# A nanobody against a rhodanese-like protein from Burkholderiales

A helical glutamine is the most distinctive residue of this site on a rhodanese-like domain-containing protein from Burkholderiales. Four side chains of the starting nanobody (VHH) gather around it, and three form hydrogen bonds with it. Nothing here rests on measured binding; every structure and outcome is a prediction.

Target sequence, possibly one domain of the protein: MTRISAKEAQQLQAQGAVVVDTRTEKEFKAKRIRGAVLAAYMEKSLKDVAFNAAQDDFQAFDKVSLDKTKPVIFACNGAECWKSYKAAKVAAAKGFKSVYWLRGGLPEWDAGGLPTEGG

Starting nanobody: QVQLQESGGGLVQAGGSLRLSCAASGNTSSIRHAGWYRQAPGKEREFVAGIFLDGTWYADSVKGRFTISRDNAKNTVYLQMNSLKPEDTAVYYCAALDSRTGIEYWGQGTQVTVSS

Co-folded model of the target and the binder:
């Protein structure tokens, strides 16, 4: 997986990438990246690059049924949120070919003036 | 500043092949994302193929026939177009995104005409 900026995420989205919001449903409904789909990542594992994905619950992602040949972008609440990193690692292990991590998440997107939904 | 220049367009018979090139010049050190778009007369510009680092993806209409690639040493992005059809006739544009500034650059375009 590859870390990307919010501007790169916007361009990938224009090219058919799906932004997956890994936050809670409550957060998603309140404000989200325009066009994002929700797949809440239920995090119990340690905040570590060698995290044990089996401790977490990301079944929500399977239900979104995304095309594995198209780019997919994972986002959360910013640089300190591990949910989007962990989600990206799980997606890569599931055979997604182009997996991207918007580490800055909704805060970076919003600060760049990019379109949001919700409220 | 970044400048993009397309080349390799021309007239080709249906079933034939062309290879387009997009040469980047100027301060290209932050260019990670590039793509090809096309615009037929009277139509909106549409996405054809994208490349970001090692990842590539395609519009459904060209999947399996077109291949995007990149030569970082030459700062050049290519579009290999095989099994061309008359509906591929368009002006083809390359675009690149500077990851540091967020500025998107576009070439002037190159004409591809596919005759039946």
């Amino acid at each position: 997986m590859t870390r990307i900026s919010a501007k790169e995420a916007q361009q990938l989205q224009a090219q058919g990438a799906v932004v997956v919001d890994t936050r809670t449903e409550k957060e998603f409904k309140a404000k989200r990246i325009r066009g994002a789909v929700l797949a809440a990542y239920m995090e119990k594992s340690l905040k570590d690059v060698a995290f044990n994905a089996a401790q977490d619950d990301f079944q929500a992602f399977d239900k979104v049924s995304l095309d594995k040949t198209k780019p997919v972008i994972f986002a959360c609440n910013g640089a300190e949120c591990w949910k989007s990193y962990k989600a990206a690692k799980v997606a890569a292990a599931k055979g997604f070919k182009s997996v991207y991590w918007l580490r800055g998440g909704l805060p970076e997107w919003d600060a760049g003036g990019l379109p949001t939904e919700g409220g | 500043q970044v400048q993009l220049q397309e080349s390799g367009g021309g007239l080709v018979q249906a079933g034939g092949s062309l290879r387009l090139s997009c040469a980047a010049s100027g301060n290209t050190s932050s260019i990670r994302h590039a793509g090809w778009y096309r615009q037929a007369p009277g139509k909106e510009r549409e996405f054809v193929a994208g490349i970001f680092l090692d990842g590539t993806w395609y519009a459904d209409s060209v999947k399996g026939r077109f291949t995007i690639s990149r030569d970082n040493a030459k700062n050049t992005v290519y579009l290999q177009m095989n099994s061309l059809k008359p509906e591929d006739t368009a002006v083809y544009y390359c675009a690149a995104l500077d990851s540091r500034t967020g500025i998107e650059y576009w070439g002037q375009g190159t004409q591809v005409t596919v005759s039946s």

Numbering runs sequentially along each chain and follows no antibody scheme. The glutamine is target Q15, on a helical face with K7, E8, Q11 and L12. Beside it lie the target's strand residues S98 and Y100 and loop residues including R3, K70 and P71. All mutations are in the binder, and each trial is compared with the parent sequence, the best design up to that point.

## Trial 1: G55N

Binder G55, in CDR2, only grazes target S98 and Y100. The effect of G55N on binding to the target is a probable improvement.

The asparagine packs against target S98, so it may fill space that glycine leaves empty beside this polar strand residue. G55N enters the parent sequence.

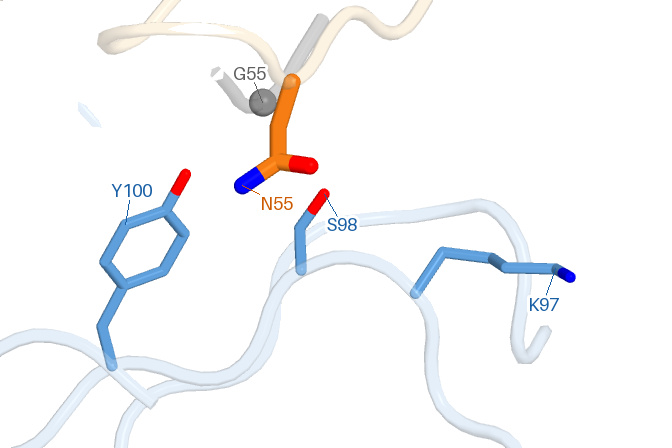
G55N near target K97, S98 and Y100, with the old residue in gray, the new one in orange and the target in blue. The close-ups each come from a single predicted structure, whose polar contacts are dashed; the discussion ignores those that don't recur across predictions.

## Trial 2: G50S

Binder G50, in CDR2, makes marginal contact with target Q15. The model suggests that G50S leaves affinity for the target far lower than before.

The variant has no reliable predicted binding mode. Target Q15 is already surrounded by binder side chains, and there may be no room for even a serine. The glycine stays.

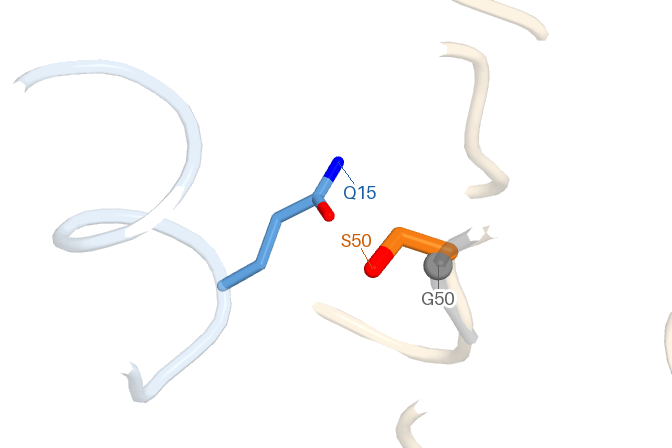
G50S near target Q15, overlaid on the parent's pose.

## Trial 3: S99T

Binder S99, in CDR3, rests against target E8. S99T gives a worse binder in the prediction.

Threonine rests against the same glutamate, so the contacts do not explain the loss. Its branched side chain may suit the loop less well. The serine stays.

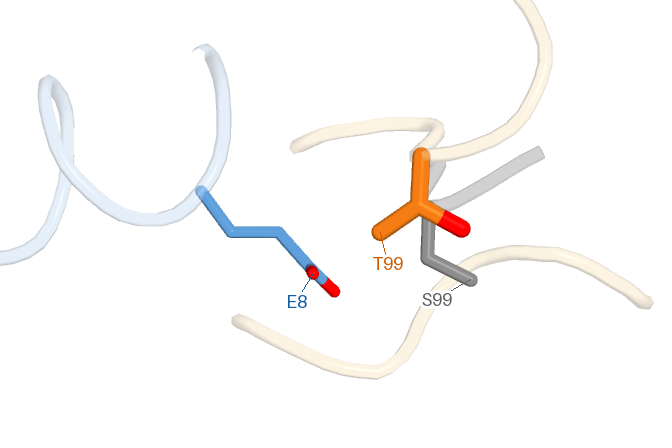
S99T beside target E8.

## Trial 4: G35S, W57L and L97R

Binder G35 (CDR1) brushes target Q15. Binder W57 (CDR2) lies against target L12, Q15 and P71 and hydrogen-bonds to Q15, including its backbone, while binder L97 (CDR3) packs against target K7, E8 and Q11. Together, the mutations likely disfavor complex formation strongly.

No convincing complex emerges, and the set is dropped. Leucine lacks tryptophan's broad ring and its hydrogen-bond donor, and arginine brings a positive charge toward target K7, but the blame cannot be apportioned.

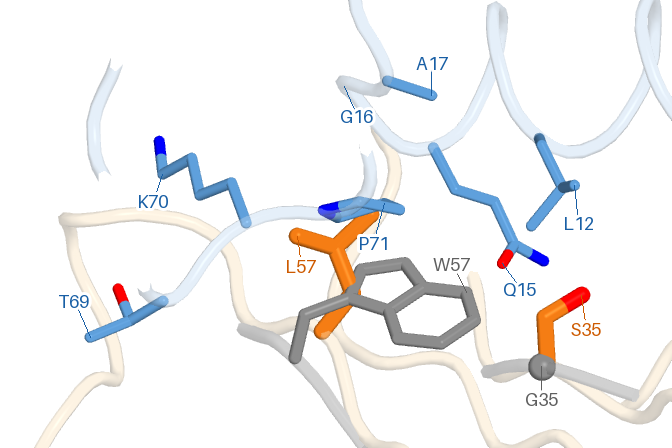
W57L and G35S with target L12, Q15 and P71, overlaid on the parent's pose.

## Trial 5: R32D, H33M and L97H

In CDR1, binder R32 forms a salt bridge with target E8 and a hydrogen bond to the backbone of target R3. Binder H33 packs against target Q11, L12 and Q15 and hydrogen-bonds to Q15, and binder L97 meets target K7, E8 and Q11. The effect of this set on target binding is a probable severe impairment.

The model cannot place the variant with confidence, and it is discarded. R32D is a natural suspect because it swaps an attraction to target E8 for a likely repulsion, though the other mutations may contribute.

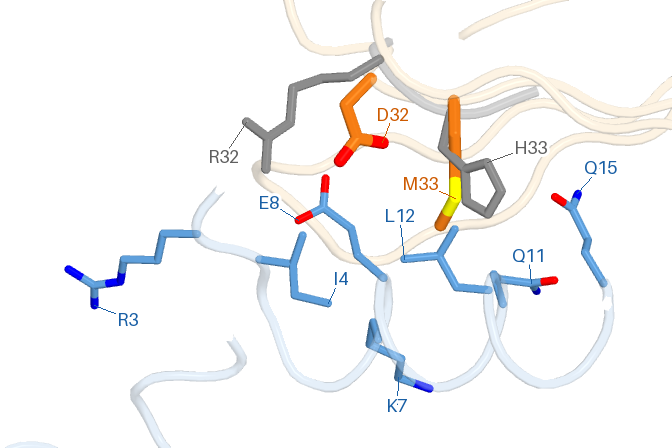
H33M and R32D with target R3, E8, Q11, L12 and Q15, overlaid on the parent's pose.

## Trial 6: F52L, R100E and E104Q

Binder F52, in CDR2, packs against target I4, E8, L12 and Y100. In CDR3, binder R100 has no persistent target contact, and binder E104 hydrogen-bonds to target Q11. The model suggests that these mutations leave affinity higher than before.

Binder L52 keeps only target L12 and Y100, binder Q104 packs against target Q11 in place of the hydrogen bond, and binder E100 remains out of contact. Binder S99 also loosens from target E8. These thinner contacts do not account for the gain, although leucine is a reasonable match for the nonpolar patch it retains. All three mutations enter the parent sequence, with none credited individually.

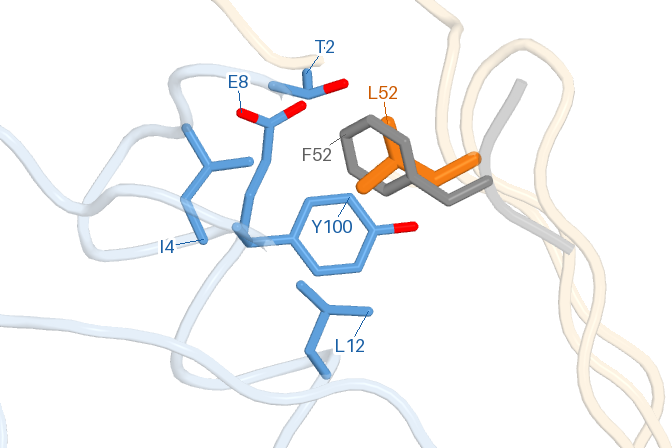
F52L among target I4, E8, L12 and Y100.

## Trial 7: N55K and S99G

In the current parent, binder N55 lightly touches target K97, S98 and Y100, and binder S99 skims target S5 and E8. The pair yields a much worse predicted binder.

The lysine grazes the same residues, while the glycine reaches only target S5. A positive charge near target K97 or a floppier CDR3 could be responsible, but the contacts change too little to tell. Neither mutation is kept.

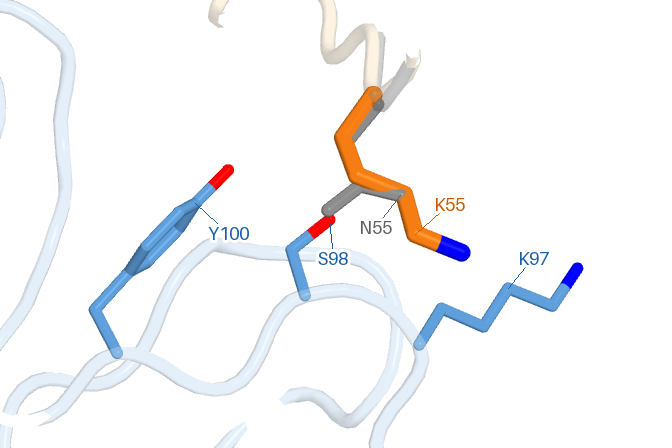
N55K near target K97, S98 and Y100.

## Trial 8: G50S, Y58H and S99A

Binder G50 and S99 make only light contacts, the first with target Q15 and the second with target S5 and E8. Binder Y58, in CDR2, hydrogen-bonds through its backbone to target K70. This combination likely weighs heavily against complex formation.

The binder's placement becomes uncertain, and the set is dropped. G50S has that effect alone in trial 2, so little can be learned about its companions.

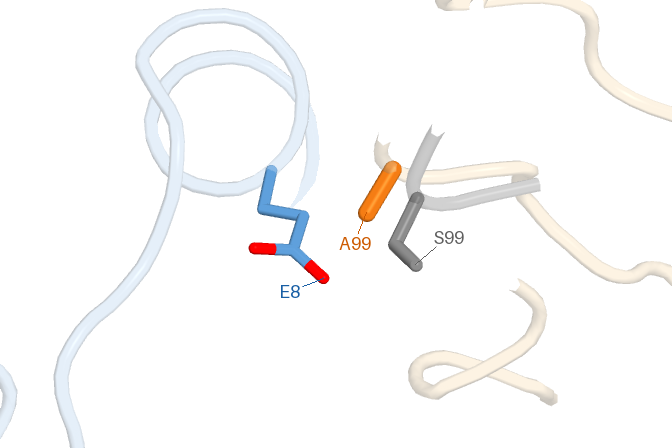
S99A beside target E8.

## Trial 9: N55R, W57P and G102S

Binder N55 skirts target K97, S98 and Y100, and binder G102 (CDR3) just reaches target K7. Binder W57 covers target L12, Q15 and P71 and hydrogen-bonds to Q15. For target binding, the set is a probable major impairment.

No dependable pose is found, and the parent stands. Proline removes the tryptophan's ring and constrains the backbone, which could disrupt CDR2, although the other mutations may matter too.

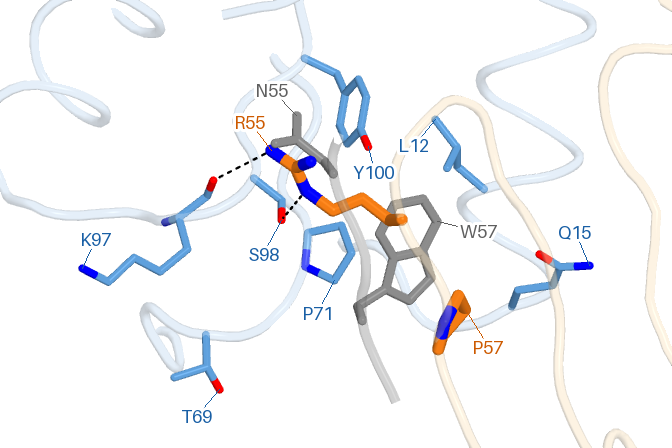
W57P and N55R with target L12, Q15, P71, K97, S98 and Y100.

## Trial 10: H33Q, N55E and W57V

Binder H33 and W57 both pack against target L12 and Q15 and hydrogen-bond to Q15, while binder N55 lies at the edge of target K97, S98 and Y100. The model suggests that these mutations leave affinity far below the parent's.

The variant lacks a credible binding mode and is set aside. Valine is probably too small to span target L12 and P71. Every replacement of binder W57 so far accompanies a large loss, though always alongside other mutations.

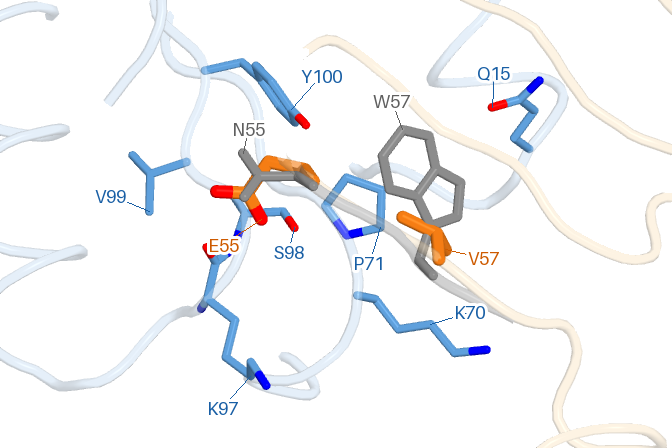
W57V and N55E with target Q15, P71, K97, S98 and Y100, overlaid on the parent's pose.

## Trial 11: L97D

Binder L97 now packs against target E8 and Q11. L97D makes a far worse binder, by prediction.

The model no longer settles on a complex. Aspartate probably gives up nonpolar packing against those long side chains while setting a negative charge beside target E8. The leucine stays.

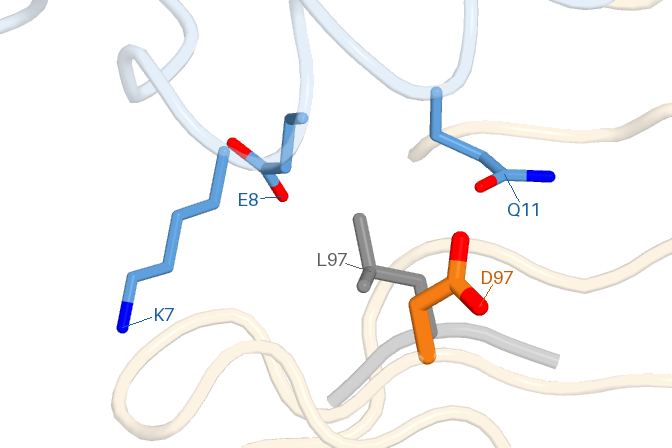
L97D near target K7, E8 and Q11.

## Trial 12: L52N, L53G and L97D

In CDR2, binder L52 sits against target L12 and Y100, and binder L53 grazes target T2. Binder L97 lies on target E8 and Q11. Replacing all three likely disfavors complex formation by a wide margin.

No trustworthy pose results, and the variant is discarded. Asparagine seems a poor partner for a nonpolar patch, but L97D alone is enough to produce this outcome.

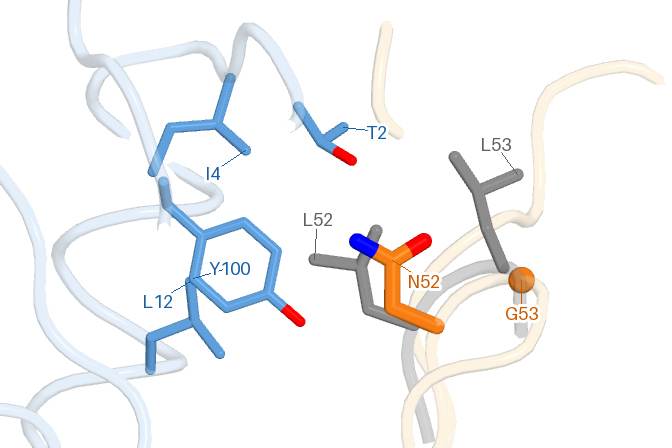
L52N and L53G with target T2, I4, L12 and Y100, overlaid on the parent's pose.

## Trial 13: N55S and Q104E

Binder N55 has glancing contact with target K97, S98 and Y100, and binder Q104 packs against target Q11. The pair's effect on target binding is a probable impairment.

Serine keeps the same light contacts, and glutamate restores the starting design's hydrogen bond to target Q11. That bond does not ensure a gain, perhaps because a charged group pays more to shed water, or because serine fills less space than asparagine. The parent is unchanged.

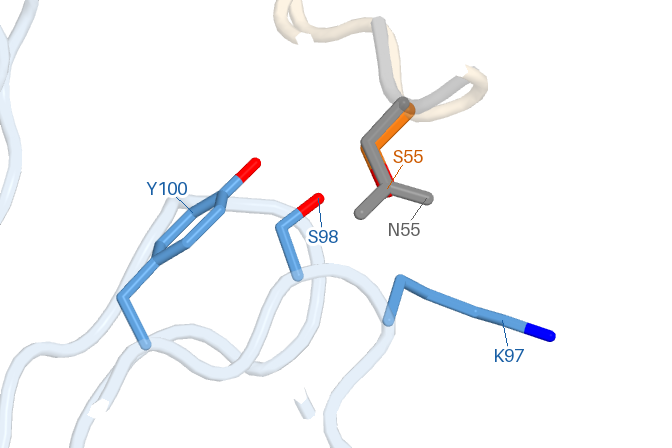
N55S near target K97, S98 and Y100.

## Trial 14: T28I

Binder T28, in CDR1, has no lasting contact with the target. The model suggests that T28I leaves affinity lower than before.

Isoleucine makes no steady contact either, so the interface offers no explanation. An indirect effect on loop shape is possible. The threonine stays.

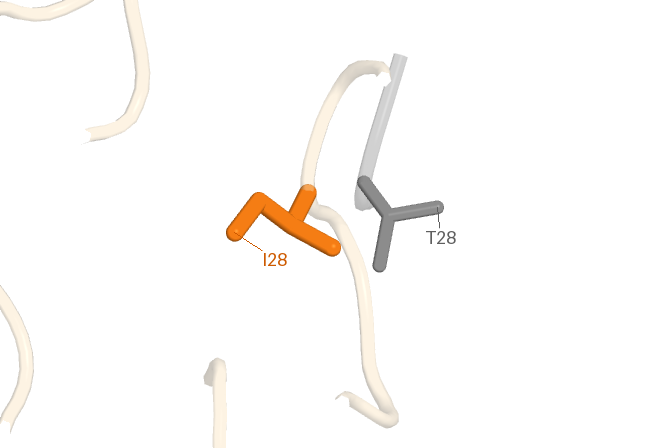
T28I, with no target residue close enough to be drawn.

## Trial 15: G35A, L97I and S99D

Binder G35 brushes target Q15, binder L97 packs against target E8 and Q11, and binder S99 lightly meets target S5 and E8. The predicted result is a much worse binder.

Alanine still only brushes target Q15, and isoleucine keeps target Q11 but loses E8. The aspartate presses against target E8, bringing like charges together. Repulsion and lost packing are both plausible causes, and the set is dropped.

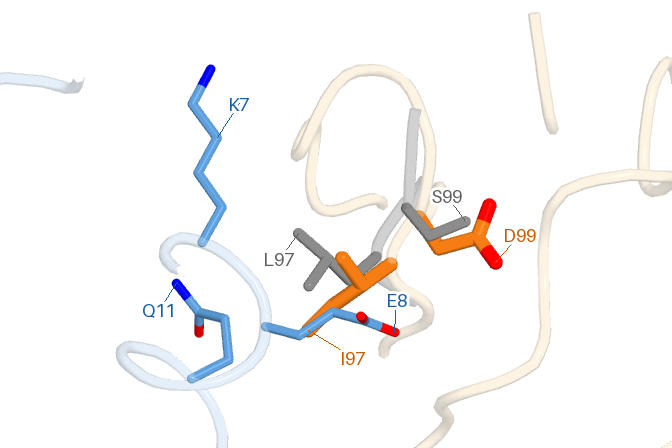
L97I and S99D near target K7, E8 and Q11.

## Trial 16: N55L, S99G and G102D

All three binder residues have faint contacts: N55 with target K97, S98 and Y100, S99 with target S5 and E8, and G102 with target K7. The mutations likely hinder complex formation severely.

The binder has no well-defined placement, and the parent stands. S99G also appears in the large loss of trial 7, and moving glycines within CDR3 could reshape it, but no mutation is isolated here.

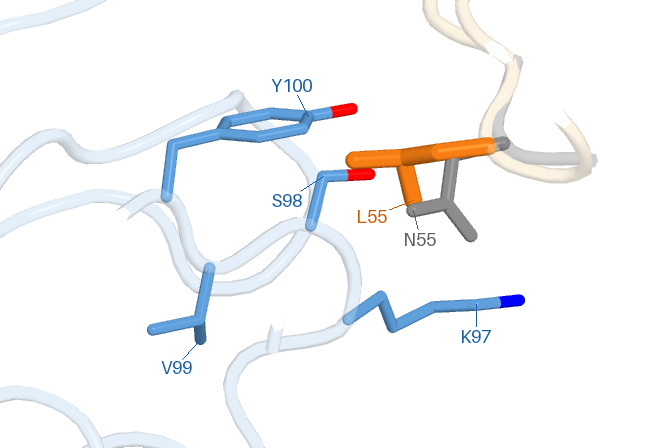
N55L with target K97, S98, V99 and Y100, overlaid on the parent's pose.

## Trial 17: H33L and T56G

Binder H33 packs against target Q11, L12 and Q15 and hydrogen-bonds to Q15. Binder T56, in CDR2, grazes target S98. For target binding, the pair is a probable improvement.

The leucine packs against target Q11 and L12 and gives up Q15, while the glycine still grazes target S98. Binder S99 regains its packing against target E8. Packing is lost between binder L52 and target L12, binder W57 and target Q15, and binder Q104 and target Q11. Leucine may suit target L12 better than histidine does, or glycine may let CDR2 settle differently; the trial cannot separate these. Both mutations are kept.

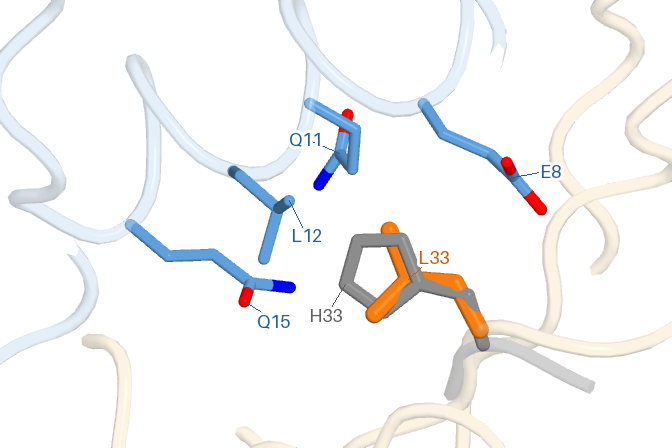
H33L among target E8, Q11, L12 and Q15.

## The best design

The best design carries H33L, F52L, G55N, T56G, R100E and E104Q. It is predicted to bind far better than the start, and its interface is modelled with confidence.

Final sequence: QVQLQESGGGLVQAGGSLRLSCAASGNTSSIRLAGWYRQAPGKEREFVAGILLDNGWYADSVKGRFTISRDNAKNTVYLQMNSLKPEDTAVYYCAALDSETGIQYWGQGTQVTVSS

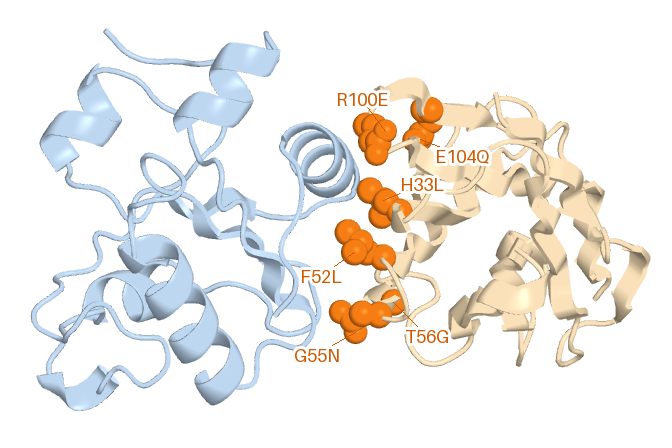
The final complex, with the target in pale blue, the binder in pale orange and the side chains that differ from the start as orange spheres.

## What the target wants from a binder

The predictions favor nonpolar cover over target L12, P71 and Y100, with hydrogen-bonding partners for the nearby glutamines. Binder W57 does both, covering that patch and bonding to target Q15. Binder L33 packs against target Q11 and L12, and binder L52 against target Y100. From the binder's framework, F47 packs against target Q15, and Y37 hydrogen-bonds to target Q11 and Q15.

Around target E8, the favored design has a positive residue at binder R32, a nonpolar one at L97 and a small neutral one at S99. Binder D60 and K63 form salt bridges with target K70 and D67, respectively, although D60 also lies near the like-charged D67. These framework residues are never varied, so their roles rest on the modelled structure alone. Asparagine is preferred over glycine at binder position 55.

The predictions argue against acidic side chains facing target E8, most directly at binder position 97, and against even a small side chain in place of binder G50. They also disfavor S99T and T28I. Replacing binder W57 looks risky, though that evidence comes only from combined mutations.